Interviewer: The target is the ferredoxin-type protein NapF from Gammaproteobacteria.

Target sequence: MDTTPDLSRRRWLRGGLGTDRPAQSLPWAVPWSQFADRCTRCGDCVRACPEHIIINADGGFPAIDFARGECTFCGDCANACSEPLFRSRDELPWQQHATFGEPCLTRRGVHCRSCEDGCEPAAIRFRPRLGAVAQPELNRDACNGCGGCVAACPVGAIEVVKEEQA

Starting minibinder: QLHHHPPNFTLELPTADGQMPLLSLRGGKLRLHVIRRRGGQPVLEMVNAVEMSPERANEVAEEAAEEIERNGYTLEEAVEAILRLIRR

A model of the two together, with the target as the first chain:
Amino acid sequence: MDTTPDLSRRRWLRGGLGTDRPAQSLPWAVPWSQFADRCTRCGDCVRACPEHIIINADGGFPAIDFARGECTFCGDCANACSEPLFRSRDELPWQQHATFGEPCLTRRGVHCRSCEDGCEPAAIRFRPRLGAVAQPELNRDACNGCGGCVAACPVGAIEVVKEEQA
Amino acid sequence: QLHHHPPNFTLELPTADGQMPLLSLRGGKLRLHVIRRRGGQPVLEMVNAVEMSPERANEVAEEAAEEIERNGYTLEEAVEAILRLIRR
Repeated sequence: MDTTPDLSRRRWLRGGLGTDRPAQSLPWAVPWSQFADRCTRCGDCVRACPEHIIINADGGFPAIDFARGECTFCGDCANACSEPLFRSRDELPWQQHATFGEPCLTRRGVHCRSCEDGCEPAAIRFRPRLGAVAQPELNRDACNGCGGCVAACPVGAIEVVKEEQA
Repeated sequence: QLHHHPPNFTLELPTADGQMPLLSLRGGKLRLHVIRRRGGQPVLEMVNAVEMSPERANEVAEEAAEEIERNGYTLEEAVEAILRLIRR
């Protein structure tokens, strides 16, 4: 029997203030060293995002919080910026992908496909398994890193992580 | 401060009959999920989804948690209470 006070009867499963801080860059942003060097911290990109997913993060620099929603790759954040902080829109916006963590209900034996419903590029599949609940599997080649699955997950089990570069 | 409402959360709401509806805010939507047995297997089902500000969603979550605990609600009573709070 769990008798810790009021919080033991209800449980908040999400991370802390400002969410995950792995420096979630804006789409097409130049590398962080250049970004931090040139950004005036004016907040224009934060105000420009129609999905409202760009926040004022540590040091006044902008960052994306995918728990607020997904990136639609509209480019409004880059268009609002008057500094040389964004790469060509002909390039990939970023190299990042979803990862599935411990809170995932399928690891607890509950059938759930919520992340598939939130994945516009259809990069998430659930392979049938005899005697077991199917778990999400990511096709990294199809994933565009938009964060739609993060917002769709009812238990906050999904993070978007940057791919390592050579 | 108390004026900062997190823009996302998941709240597990244990009920007196051993069930645990999930109330979550993500992507600007407050969602209520339950776990039901279908063909003998536990399946997550969404009961409701509504656009809602973080401020309002946190109020609903806090009021729901307090009311469910205070009254010892079963799953169905908790779902009814949550839906009522959402509509207010």

Designer: All structures and binding effects here are computational predictions, not experimental measurements.

Interviewer: What happens in the first trial, with N8F, F9H, T10S and E12P?

Designer: Computed binding goes down sharply. The binder's Glu12, on strand 1, pairs backbones with target Arg11 and forms salt bridges to target Arg11 and Arg108. Proline, lacking both charge and a backbone NH, keeps none of this. Binder Ser10 also loses threonine's backbone bond to target Leu13, and the pose shifts. Disrupted strand pairing is a plausible cause, though no edit is isolated.

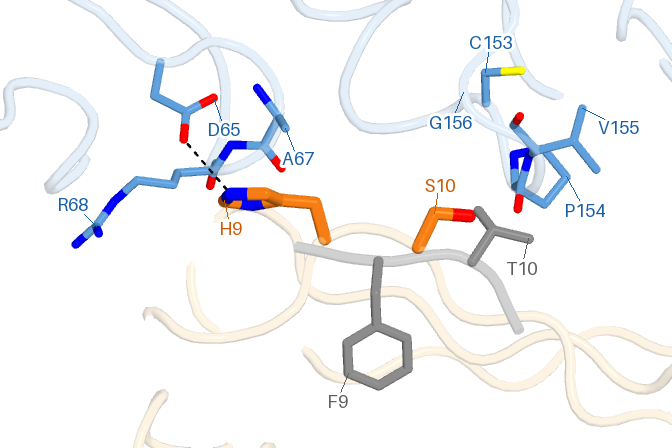
T10S and F9H near target Ala67 and Pro154, with old side chains gray, new ones orange and target residues blue. These views use one predicted model apiece and draw its polar contacts as dashes; the text counts only contacts that most of the models share.

Interviewer: And L44D alone, on strand 4?

Designer: It is predicted to diminish binding. Aspartate keeps leucine's backbone bond to target His111 and its packing on target Leu105 and Cys112, but loses target Pro154. A charge probably suits this nonpolar patch poorly.

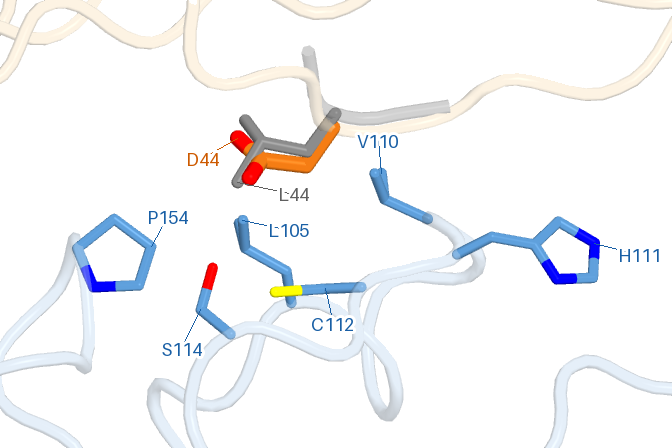
L44D beside target Leu105, Cys112 and Pro154.

Interviewer: How about R26M, I35M, V43L and E66K?

Designer: They come out far behind in the prediction. On binder strand 2, Met26 touches more nonpolar surface than arginine but cannot hydrogen-bond to the backbone of target Pro154. Binder residues 35 and 43 keep their partners, while strand 1 slips along the target, so the blame may be shared.

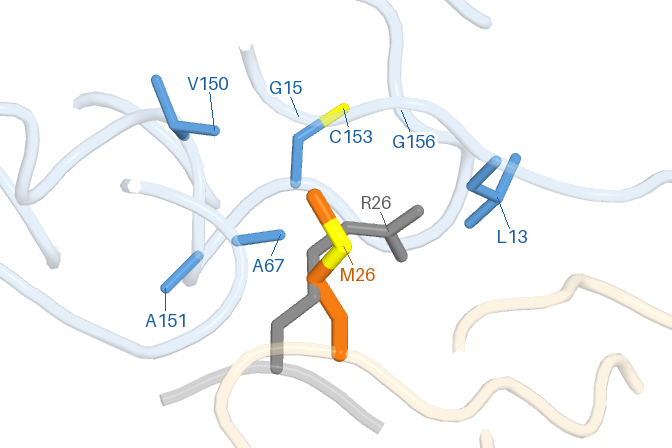
R26M near target Leu13, Ala67, Val150 and Ala151.

Interviewer: Next are P7K, L11Q, S24M and L44M.

Designer: The set is predicted to be damaging. Binder Met44 preserves leucine's contacts, but Lys7 loses proline's contact with target Arg68, and Gln11 trades packing on target Trp12 for a hydrogen bond to target Arg10. The pose also moves, leaving the cause unresolved.

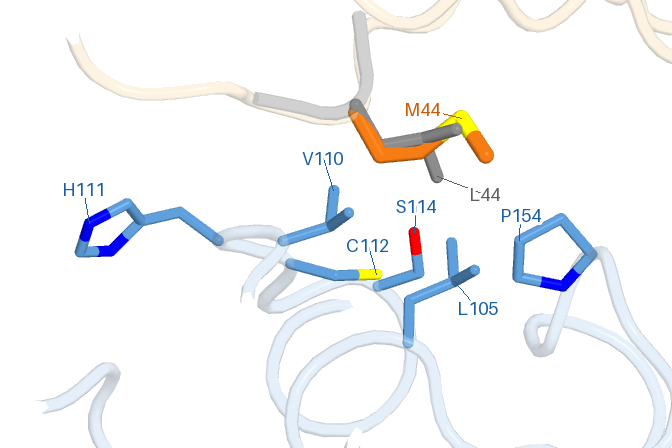
L44M beside target Leu105, Cys112 and Pro154.

Interviewer: What does P42W do on strand 4?

Designer: It is predicted to boost binding, and joins the working design. Like proline, tryptophan touches target Val110 and pairs backbones with target His111. Its broad ring also reaches target Pro5 and Leu7, while binder Ile35 gains target Leu7 and Leu105. This larger nonpolar cluster probably explains the gain.

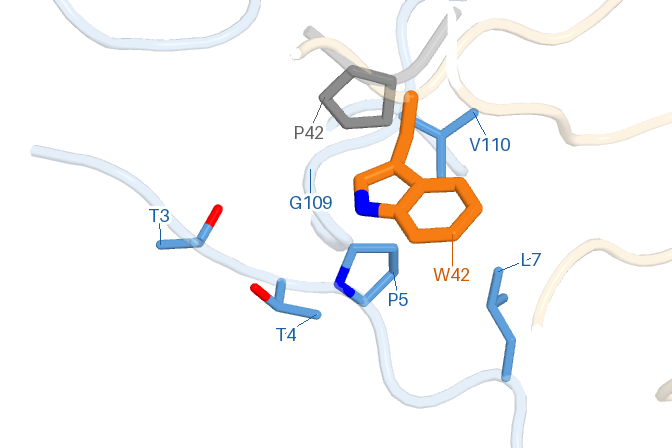
P42W near target Pro5, Leu7 and Val110.

Interviewer: Then F9P, R31L, L44R and A61F?

Designer: Computed binding falls steeply, so the working design stands. Binder Arg44 hydrogen-bonds to target Ser114 but loses leucine's backbone pairing with target His111. Binder Pro9 and Phe61 both rest against target Trp12. The lost pairing may matter, as may a proline in strand 1.

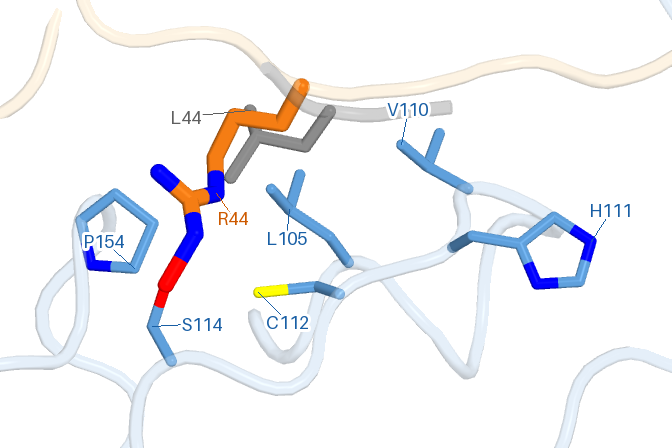
L44R near target His111, Cys112 and Ser114.

Interviewer: What about F9S, E12D, V43T and A65Q?

Designer: These are predicted to be highly damaging. Binder Asp12 retains the salt bridge to target Arg108, but leaves target Arg11 for Leu7 and Ser8. On the binder's first helix, Gln65 gives up alanine's packing on target Arg10. The pose shifts, and the individual effects cannot be separated.

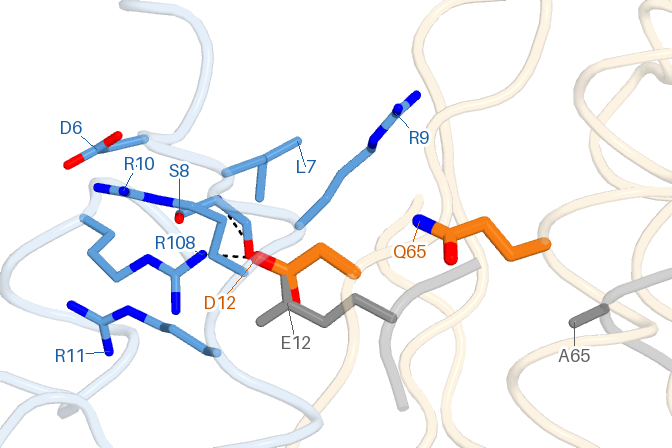
E12D and A65Q near target Arg9, Arg10, Arg11 and Arg108.

Interviewer: And L44N by itself?

Designer: It is predicted to be tolerated, with no clear gain, and is not carried forward. Asparagine keeps leucine's contacts with target Leu105, Cys112 and His111. Being neutral may make it easier to accommodate here than aspartate.

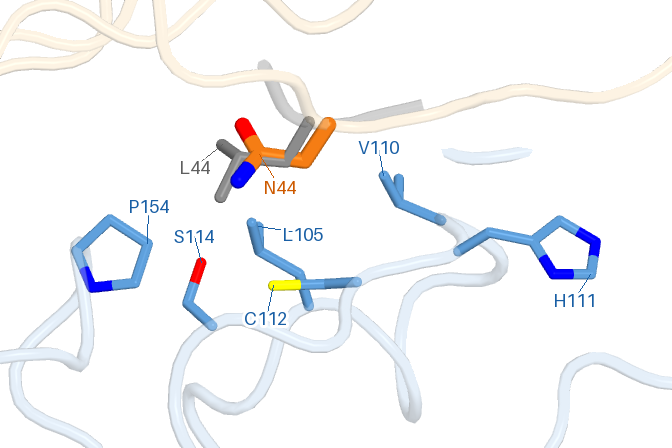
L44N beside target Leu105, His111 and Cys112.

Interviewer: How do P6Y, N8K, P14Y and W42T fare?

Designer: They come out far behind, with no reliable placement predicted. In the working design, the binder's loop residues Pro6, Asn8 and Pro14 and its Trp42 all hold the target's N-terminal stretch. Changing them together may loosen that grip, but the new contacts are unknown.

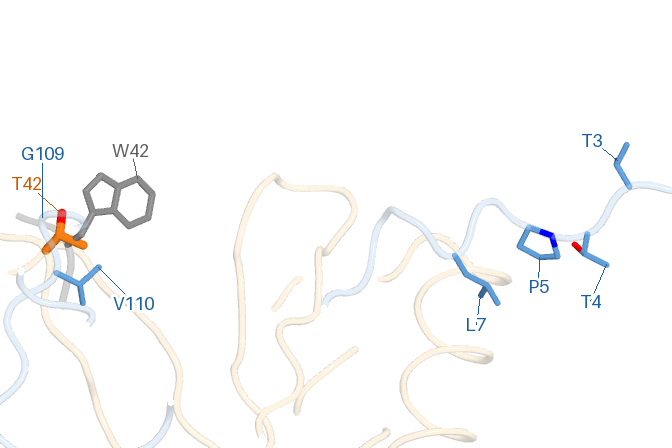
W42T with target Pro5, Leu7 and Val110.

Interviewer: What about just P6H, in the binder's N-terminal loop?

Designer: Computed binding is essentially unchanged, and proline stays. Histidine loses proline's contact with target Arg14 and only grazes target Thr19. Binder His3 picks up that arginine instead, suggesting an adaptable loop.

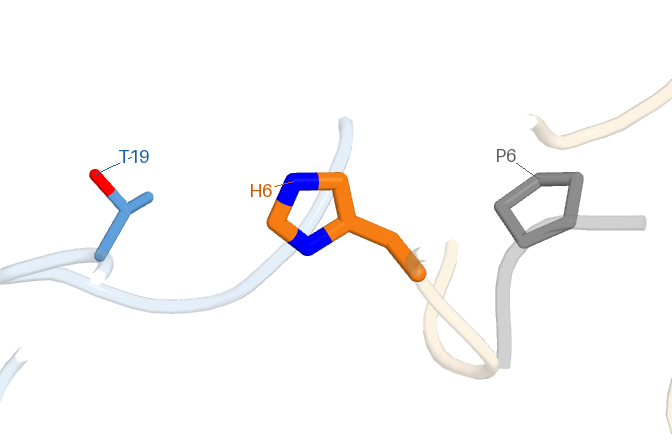
P6H near target Thr19, with the old binder laid onto the new pose.

Interviewer: Next come H33Q, W42P, L44P and E76D.

Designer: They are predicted to diminish binding greatly, and the binder's position becomes uncertain. The edits remove the Trp42 ring and the His33 that rests on target Pro154. Proline at binder position 44 also lacks the NH for strand pairing with target His111. That makes it a suspect, especially as the starting design accommodates Pro42.

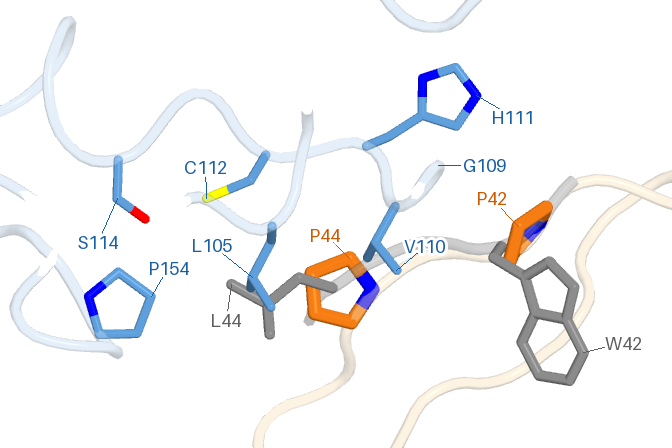
W42P and L44P with target Val110, His111 and Cys112.

Interviewer: What does E12D do alone?

Designer: Computed binding drops sharply. The salt bridge to target Arg108 survives, but glutamate's backbone bond and packing with target Arg11 disappear. Binder Trp42 also loses target Leu7. Aspartate is one carbon shorter, so reaching the same arginine may pull the strand out of place.

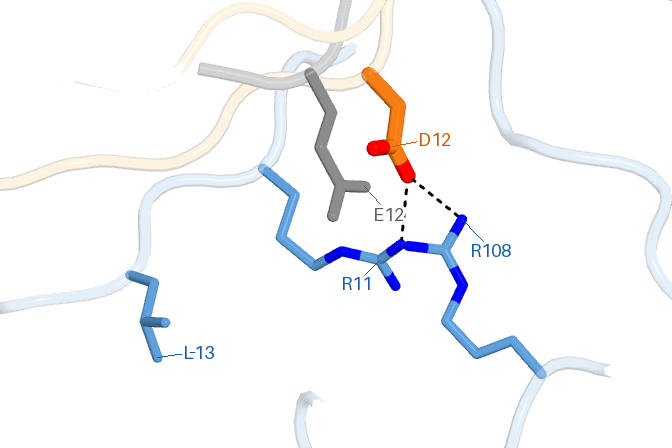
E12D near target Arg11, Leu13 and Arg108.

Interviewer: And W42Y?

Designer: It comes out level in the prediction, so tryptophan remains. Tyrosine likewise packs against target Pro5, Leu7 and Val110 and keeps the backbone bond to target His111. Either ring seems able to cover this patch.

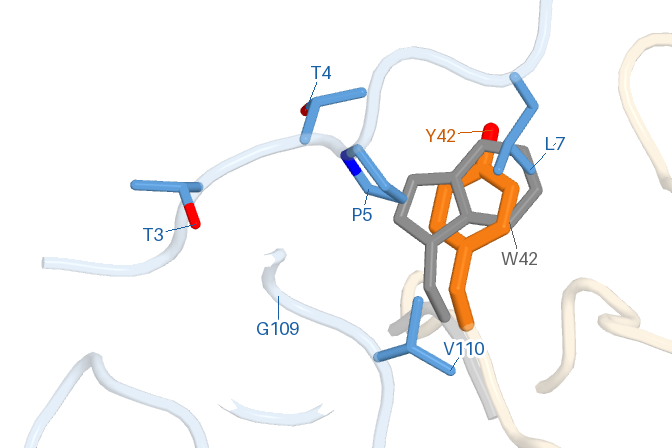
W42Y near target Pro5, Leu7 and Val110.

Interviewer: What happens with N8H, L11E, W42M and A65D?

Designer: The combination is predicted to be advantageous and becomes the working design. Binder Glu11 replaces leucine's packing on target Trp12 with a salt bridge to target Arg10, and binder Asp65 bridges to target Arg9. Binder His8 pairs backbones with target Leu13, where asparagine paired with target Gly15, and hydrogen-bonds to target Asp65. Binder Met42 keeps target Val110 and His111 but releases Pro5 and Leu7. In the shifted pose, matching the arginines' charge may outweigh that loss, though no single edit can take the credit.

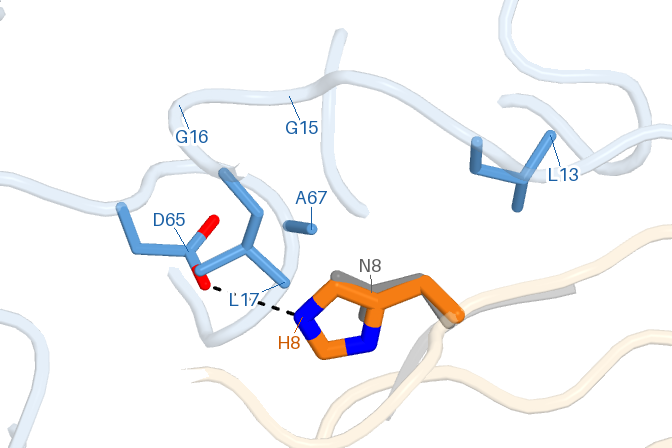
N8H near target Leu13, Gly15, Asp65 and Ala67.

Interviewer: And L44N on this working design?

Designer: This time computed binding goes down, so leucine stays. Asparagine again keeps target Leu105, Cys112 and His111, although the pose moves. The contacts do not explain the drop, and the earlier tolerance seems to depend on the rest of the design.

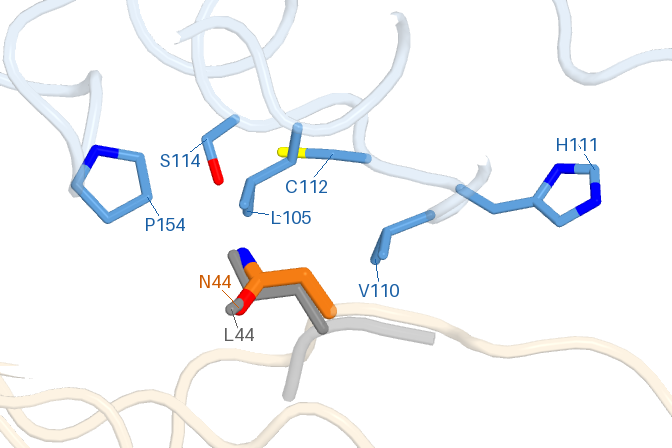
L44N among target Leu105, His111, Cys112 and Pro154.

Interviewer: Which design is best overall?

Designer: The one carrying N8H, L11E, P42M and A65D relative to the start. It comes out ahead of the starting design, with a confidently predicted interface.

Final sequence: QLHHHPPHFTEELPTADGQMPLLSLRGGKLRLHVIRRRGGQMVLEMVNAVEMSPERANEVAEEADEEIERNGYTLEEAVEAILRLIRR

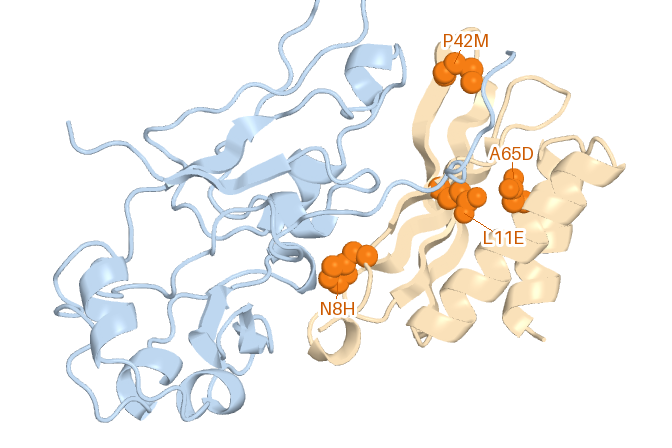
The final complex, with the target pale blue, the binder pale orange and side chains that differ from the start as orange spheres.

Interviewer: What does this target want from a binder?

Designer: The predictions favor backbone pairing at two sites: binder His8 and Thr10 with target Leu13 and Arg11, and binder positions 42 and 44 with target His111. Beside the target's arginines they favor acids: glutamate at binder position 12 for Arg108 and, on evidence from a combined trial, Glu11 and Asp65 for Arg10 and Arg9.

Binder position 42 suits tryptophan or tyrosine, or methionine alongside those added acids, against target Val110. Leucine is the safest choice at 44, facing target Leu105 and Cys112. The best design also keeps binder Arg26, which hydrogen-bonds to the target backbone at Val150 and Cys153.

The clearest things to avoid are aspartate at binder positions 12 and 44, and asparagine at 44 is unreliable. New prolines in the pairing strands also look risky, though they appear only alongside other edits.